# Tuning a minibinder against a Roadblock/LAMTOR2 domain

The target is a Roadblock/LAMTOR2 domain-containing protein from Chloroflexota, possibly represented here by a single domain.

Target sequence: MAEMTFEETLERINSEGNFRASVLASSDGLPIAAAASPYDPELTAAMVGLLRSVAQQTRTQVGMAQLDEVSLRATDRLRLICRCFQIDGEDFILAVLVPREQRYYRKITNRALRELRSAWRSMTGS

Starting binder, 78 residues: ESVLDEAIKGFSPEQQKQVREQVEQLIQQLANFAKALFGEKEPVVAKLSWNKKTKKLTIFVFDKNGKELVEHVLPLSQ

Predicted complex (target, then binder):
């Protein structure tokens, strides 16, 4: 197998970046993949619900122009970072729950975006 | 509520309705996220702050004791 699945990519970046959780969703907020360390489906479900609201904001152009990153702070320990990106004209959101001490989350998620693009194109025959 | 009204009063009535709905939904989702992340079983409290100079609406979620759980900055443009 030459390509990682969406979940394998999320699990890898969680391990690499010490992320508490990560979620990949479509522009509608429809979940595509999720991973949490430790395993926590309640947390990932809550992240999906929040991503639906973020997706709505991105579309309306009232509060969000063409940002490739949206962030929120969870106390002084964690940040939820939402990276908005496109693959072949379709909009996606990668959300990661990042500890404050992780200063390289953008580099880690940039690599993940490349892998997720490749995986998506393989699935859709692009 | 009155903070949100101040933040969006420069928008058209249709846009105000749209932004209100989105902000209210976002508040609910931020509250759900805070409860899930911190294992909070009791109701949480959301509060808003508007910075008219920067055009940024800040949404705070607190636990019952006033401890800040989540903070989200939402830029609003006209």
């Amino acid at each position: 197998m030459a390509e990682m699945t969406f979940e394998e990519t999320l699990e890898r970046i969680n391990s690499e970046g010490n992320f508490r959780a990560s979620v990949l969703a479509s522009s509608d907020g429809l979940p595509i993949a999720a991973a949490a360390s430790p395993y926590d489906p309640e947390l990932t479900a809550a992240m999906v619900g929040l991503l639906r609201s973020v997706a709505q904001q991105t579309r309306t152009q009232v509060g969000m122009a063409q940002l490739d990153e949206v962030s929120l702070r969870a106390t002084d320990r964690l940040r939820l970072i939402c990276r908005c990106f496109q693959i072949d004209g379709e909009d996606f959101i990668l959300a990661v729950l990042v500890p404050r001490e992780q200063r390289y989350y953008r580099k880690i998620t940039n690599r993940a975006l490349r892998e997720l693009r490749s995986a998506w194109r393989s699935m859709t025959g692009s | 509520e009155s903070v949100l009204d101040e933040a969006i009063k420069g928008f058209s009535p249709e846009q105000q309705k749209q932004v209100r709905e989105q902000v209210e939904q976002l508040i609910q989702q931020l509250a759900n996220f805070a409860k899930a992340l911190f294992g909070e079983k009791e109701p949480v409290v959301a509060k808003l702050s508007w910075n008219k100079k920067t055009k940024k609406l800040t949404i705070f979620v607190f636990d019952k004791n006033g401890k800040e759980l989540v903070e989200h900055v939402l830029p609003l443009s006209q």

The site combines a helical face with a neighboring β-sheet. Target L43, M47, L50, L72, L78, L80 and L97 form a hydrophobic patch, while S53, Q57, T60 and Q61 offer a polar stretch farther along the helix. The binder lays its second helix across this surface and pairs its third strand with the target backbone at R73 and T75.

All structures and binding outcomes here are computed, and none has been measured. Each variant is compared with the reference, the best design so far, beginning with the starting binder.

## Variant 1

With Q to D at position 29, F to N at 38 and L to F at 74, the binder is predicted to outperform the reference. D29 stays against target G49 and L50 and adds a hydrogen bond to S53. N38 trades nonpolar contact for a hydrogen bond to target T75, and the larger F74 rests against target Q57 and Q61. Any of these could contribute, and all are carried into the new reference.

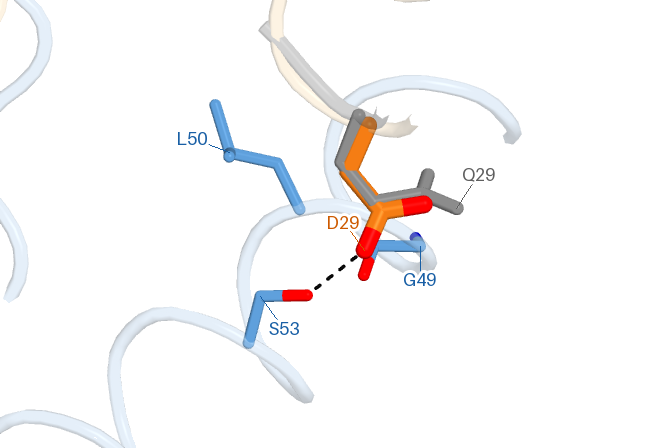
Q to D at position 29 beside target G49, L50 and S53, with the old side chain gray, the new one orange and target residues blue. In every panel, a dashed line is a polar contact in that particular model; the discussion ignores those that don't recur across predictions.

## Variant 2

Replacing Q with G at position 22, E with A at 68 and E with D at 71 probably loosens binding. Glycine gives up the contacts of binder Q22 with target Q56 and T60, including a hydrogen bond, and may destabilize the helix. D71 preserves the backbone pairing with target R73, but binder N38 loses its bond to target T75.

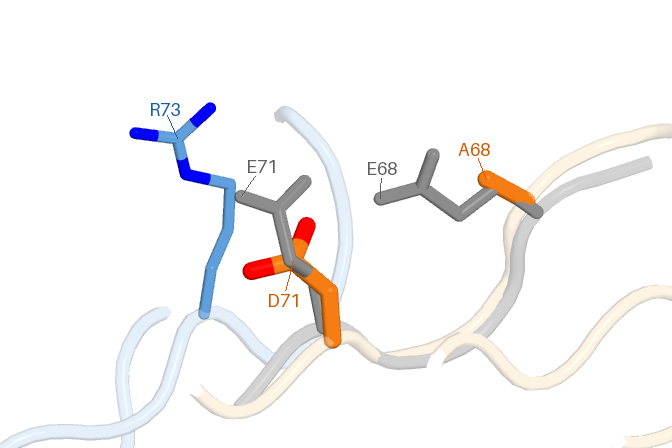
E to D at position 71 and E to A at 68, with target R73.

## Variant 3

The variant with L to I at position 26, E to D at 68 and Q to N at 78 is predicted to bind less well. The β-branched I26 only grazes target S53, where leucine sat snugly. Binder D68 gains a backbone hydrogen bond to target T75, but binder N38 and L69 lose their side-chain contacts there. Position 78 stays clear of the target.

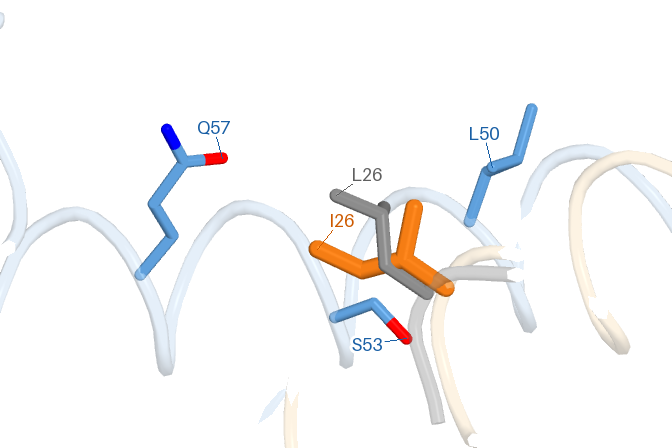
L to I at position 26, near target L50, S53 and Q57.

## Variant 4

L to N at position 30, L to D at 69 and E to Y at 71 presumably make the binder far inferior. No reliable complex emerges, so only the old contacts offer clues. Binder L30 covered target L50 and binder L69 lay against target T75; polar side chains plausibly suit those places poorly.

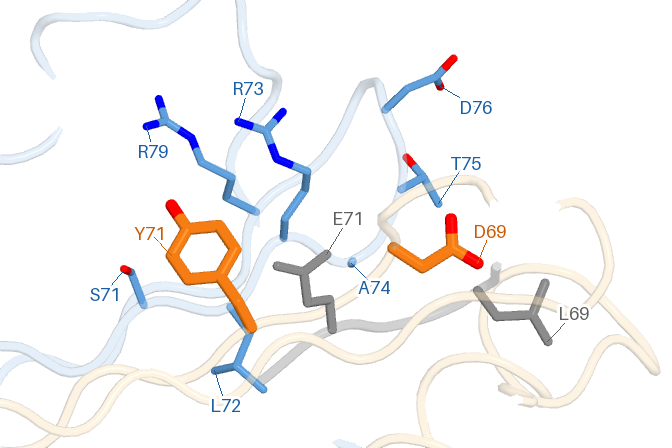
E to Y at position 71 and L to D at 69, along target S71 to D76.

## Variant 5

With F to H at position 33, A to F at 36 and P to S at 75, the binder is expected to fall far short of the reference. Its placement becomes uncertain. Binder F33 sat among target L43, M47, L50 and L80, a greasy setting for histidine, and F36 may crowd target L43 where alanine fitted.

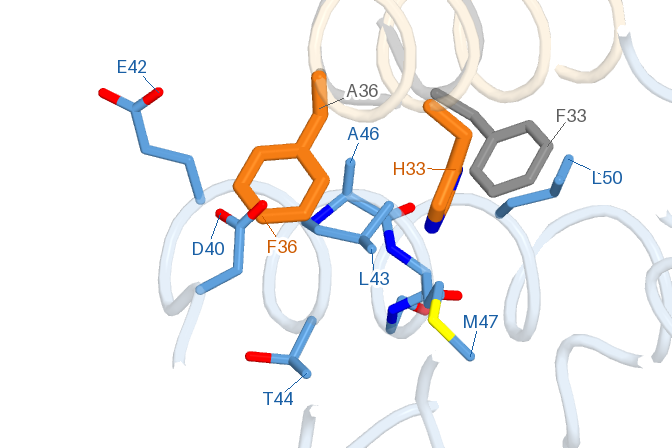
F to H at position 33 and A to F at 36, laid onto the earlier pose near target L43, M47 and L50.

## Variant 6

D to A at position 29, F to N at 33 and E to R at 71 probably weaken binding greatly. The model finds no convincing arrangement. A29 cannot hydrogen-bond to target S53, N33 is small and polar for the hydrophobic patch, and R71 would bring positive charge alongside target R73.

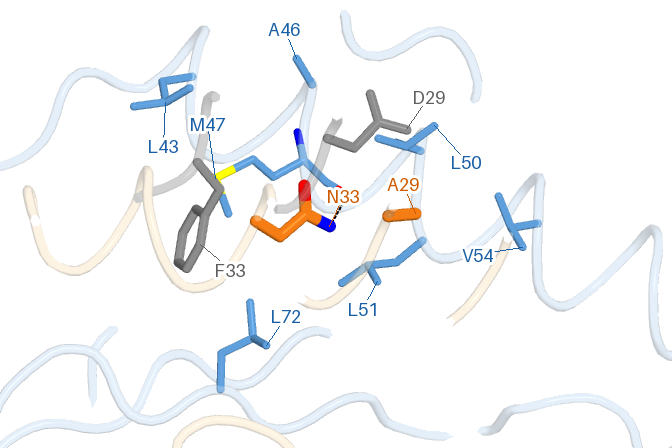
F to N at position 33 and D to A at 29, with target L43, M47 and L50.

## Variant 7

The variant with D to Y at position 29, L to V at 69 and H to Y at 72 binds worse in the prediction. Y29 touches target G49, L50 and S53 but loses the hydrogen bond. V69 no longer pairs with target T75, and Y72 gives up the histidine's bond to target Q57 and its contact with L72. The added bulk apparently does not repay these losses.

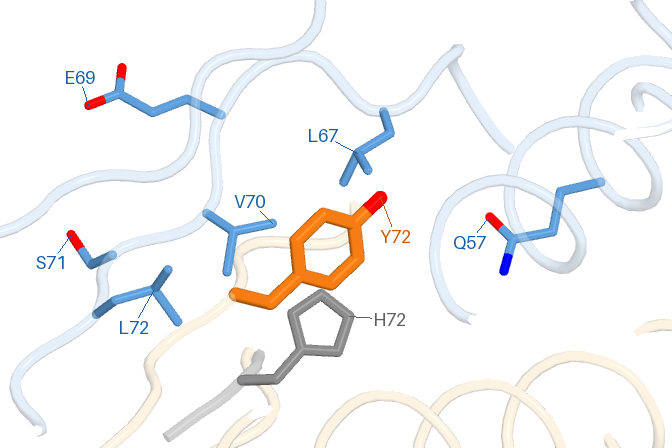
H to Y at position 72, near target Q57, V70 and L72.

## Variant 8

L to F at position 37, L to T at 69 and E to K at 71 presumably leave the binder far behind the reference. No trustworthy binding mode is found. Binder L37 fitted against target L43 and L78, where a rigid ring may be awkward, and K71 could repel target R73.

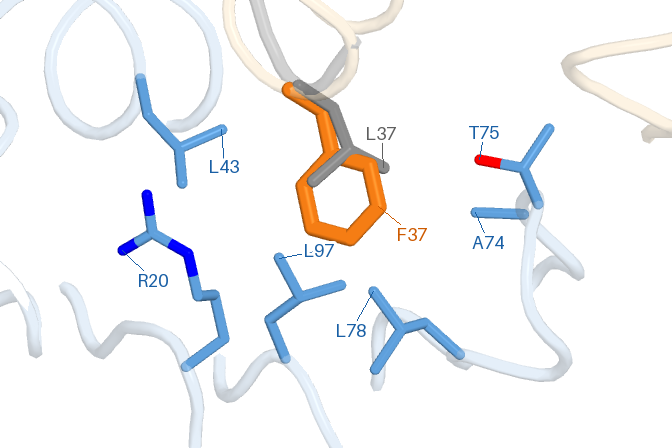
L to F at position 37, laid onto the earlier pose near target L43, A74 and L78.

## Variant 9

With D to Y at position 29, L to T at 30 and F to I at 33, the binder is predicted to underperform badly. It cannot be placed with confidence. All the original side chains touched target L50, and β-branched T30 and I33 may both cover it less well and strain the helix.

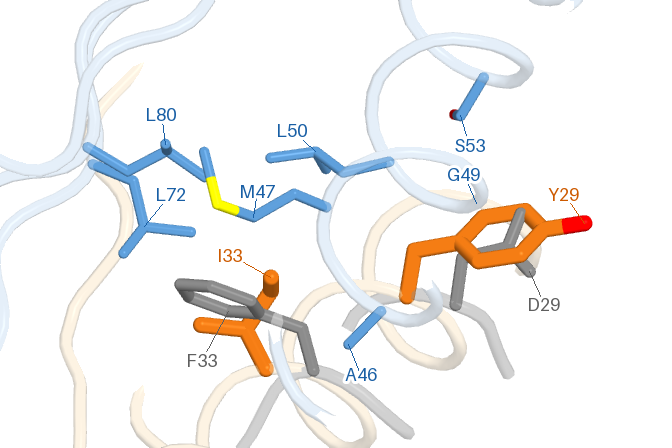
F to I at position 33 and D to Y at 29, around target M47, L50 and S53.

## Variant 10

Q to R at position 15, L to M at 26 and A to K at 31 probably tighten binding. R15 reaches target Q61 with a hydrogen bond where glutamine made no lasting contact, and binder Q18 and Q22 now bond to Q61 too. Flexible M26 extends beyond target S53 to V54 and Q57, while K31 stays off the interface. Better coverage of the target helix is a plausible explanation, and this variant becomes the reference.

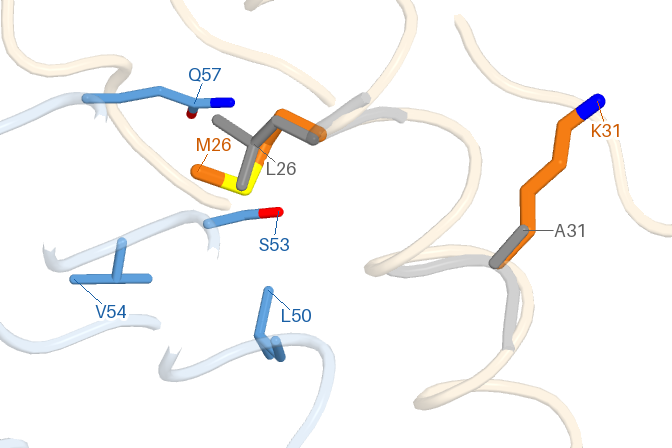
L to M at position 26 and A to K at 31, with target L50, S53, V54 and Q57.

## Variant 11

The variant with Q to Y at position 18, N to W at 32 and V to E at 70 is computed to bind much worse. Each new side chain finds contact: Y18 with target T60, W32 with A45 and A46, and E70 with A74. However, binder positions 18 and 22 lose their hydrogen bonds to the target, which may matter more.

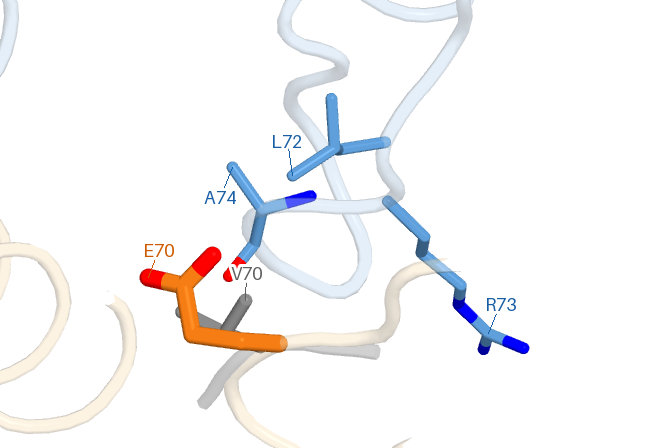
V to E at position 70, beside target L72, R73 and A74.

## Variant 12

Q to D at position 22, M to F at 26 and V to L at 70 presumably make a far poorer binder. The shorter D22 still bonds to target T60 but misses Q61, which binder Q18 also releases. F26 adds contact with target L50, and L70 settles against target A74, so the likelier cost lies in the polar network.

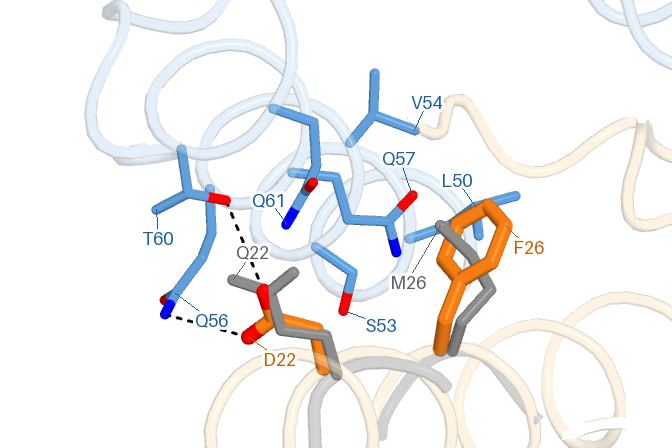
M to F at position 26 and Q to D at 22, along target L50 to Q61.

## Variant 13

With Q to S at position 22, F to K at 33 and E to Y at 71, the binder is expected to trail the reference by a wide margin. The complex is not reliably modelled. Lysine would bury a charge where binder F33 filled the hydrophobic patch, and S22 is probably too short to bridge target T60 and Q61.

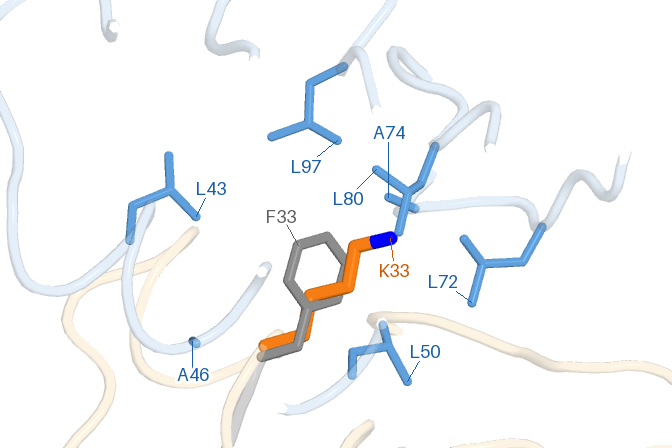
F to K at position 33, laid onto the earlier pose among target L43, L50, L80 and L97.

## Variant 14

L to F at position 30, F to L at 33 and P to F at 75 probably loosen binding greatly. F30 adds target L72 to its contact with L50, but L33 only skims the patch that phenylalanine filled, suggesting that size matters as well as hydrophobicity. F75 loses the proline's contacts with target Q57 and V62, and binder R15, Q18 and Q22 all release target Q61.

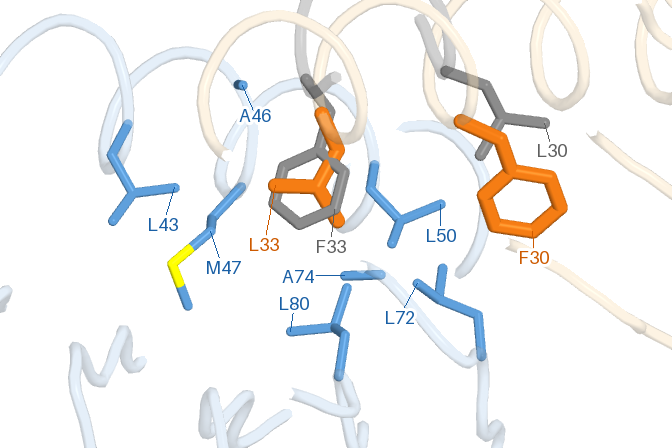
F to L at position 33 and L to F at 30, with target L43, M47, L50 and L72.

## Variant 15

The variant with M to F at position 26, L to A at 30 and K to R at 53 is predicted to bind less well. F26 shifts toward target L50 and away from V54 and Q57, while the small A30 hardly reaches L50, so the ring seems not to make up for the missing leucine. Binder position 53 remains outside the interface.

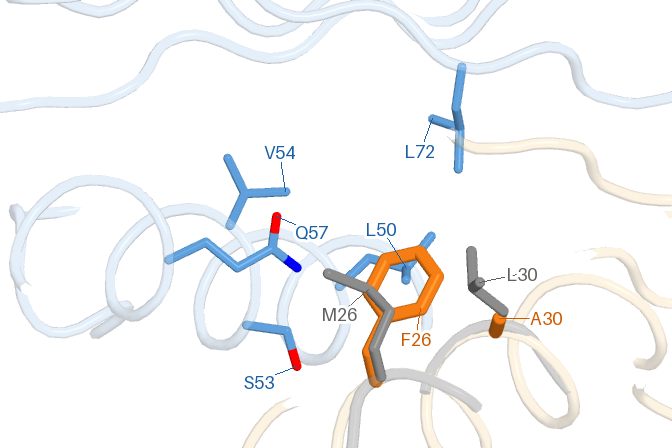
M to F at position 26 and L to A at 30, near target L50, S53, V54 and Q57.

## Variant 16

R to T at position 15, D to T at 29 and P to H at 75 presumably make the binder much weaker. T29 keeps the hydrogen bond to target S53, but T15 touches V62 instead of bonding to Q61, and H75 loses the proline's seat against target Q57 and V62. Binder Q18 and Q22 also let go of target Q61, and a new salt bridge from binder E71 to target R73 apparently cannot compensate.

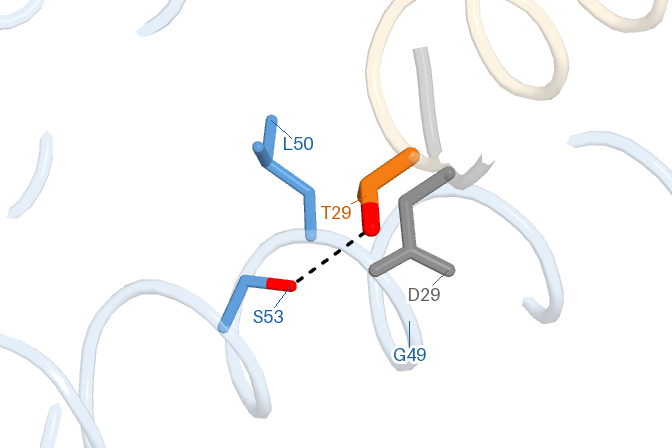
D to T at position 29, beside target G49, L50 and S53.

## Variant 17

With D to G at position 29, E to A at 68 and P to H at 75, the binder is predicted to underperform the reference. G29 loses the bond to target S53 and most contact with L50, while position 68 had little to lose. H75 merely brushes target Q61, and binder R15 and Q18 no longer bond to it.

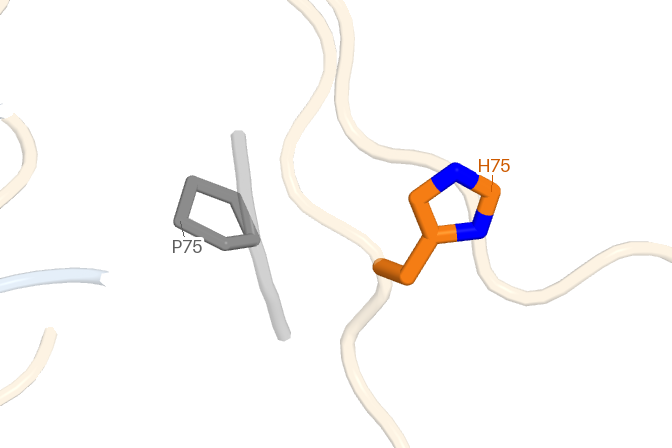
P to H at position 75, with the old binder laid onto the new pose and no target residue close enough to draw.

## Variant 18

Q to D at position 25, L to Y at 37 and P to H at 75 probably weaken binding substantially. Position 25 remains peripheral. Y37 keeps target L43 and L78 and adds a hydrogen bond to D76, while the H75 backbone bonds to target Q61. These gains do not explain the outcome; the loss of the bonds from binder R15, Q18 and Q22 to target Q61 may.

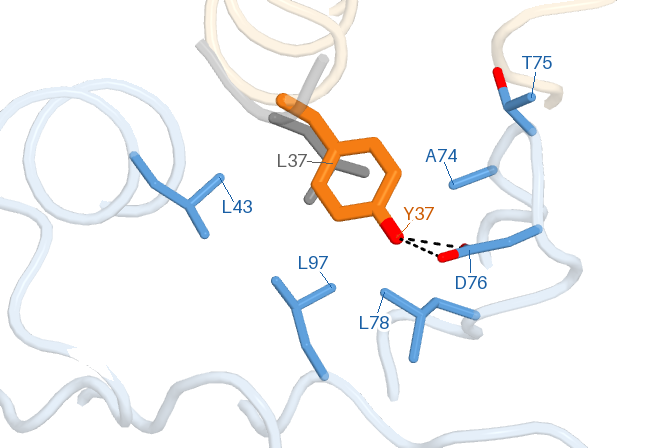
L to Y at position 37, among target L43, A74, D76 and L78.

## Variant 19

The variant with N to D at position 32, F to P at 33 and L to S at 37 is expected to bind far worse. No dependable complex results. P33 and S37 strip away the large side chains covering the target's hydrophobic patch, and proline probably disrupts the binder's helix too.

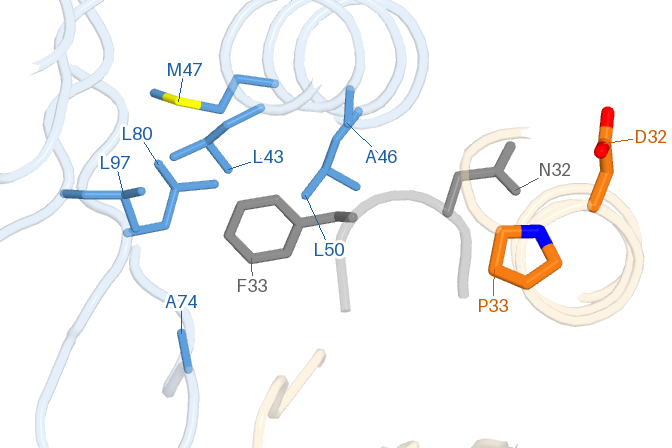
F to P at position 33 and N to D at 32, laid onto the earlier pose near target L43, A46 and L50.

## What this target wants

The best design is variant 10, which keeps the replacements from variant 1. It has a confidently modelled interface and is predicted to bind better than the starting binder.

Final sequence: ESVLDEAIKGFSPERQKQVREQVEQMIQDLKNFAKALNGEKEPVVAKLSWNKKTKKLTIFVFDKNGKELVEHVFPLSQ

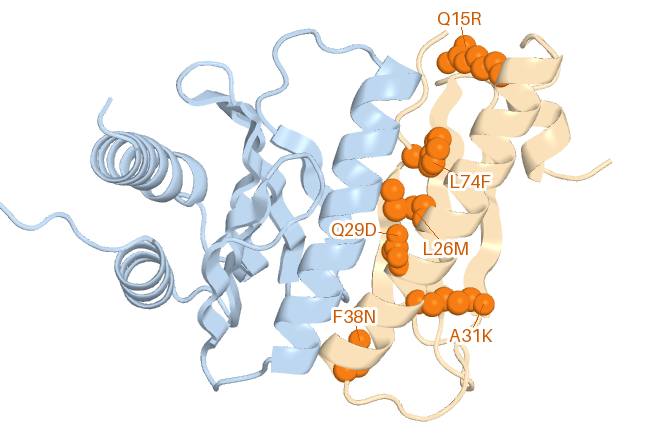
The final complex, with the target pale blue, the binder pale orange and side chains that differ from the start as orange spheres.

Replacements always came in groups, so individual preferences are inferences. The predictions favor a hydrophobic anchor on the binder's second helix: F33 in the patch around target L43, M47, L50 and L80, flanked by L30 and L37, with a small A36 nearby. Every variant that replaced F33 fared far worse, including those offering leucine or isoleucine.

Along the target helix, they favor D29 bonding to S53 and a flexible M26 lying over S53, V54 and Q57. Long polar side chains at binder positions 15, 18 and 22 converge on target Q61, with binder F74 and P75 supporting that end against target Q57. At the sheet, they favor keeping binder L69 and E71 paired with the target backbone at T75 and R73.

The changes to avoid are shrinking the anchor or making it polar, putting glycine or proline in the contact helix, replacing binder P75, and placing positive charge opposite target R73. Extra aromatic contact does not appear to pay when the hydrogen bonds to target Q61 are lost along the way.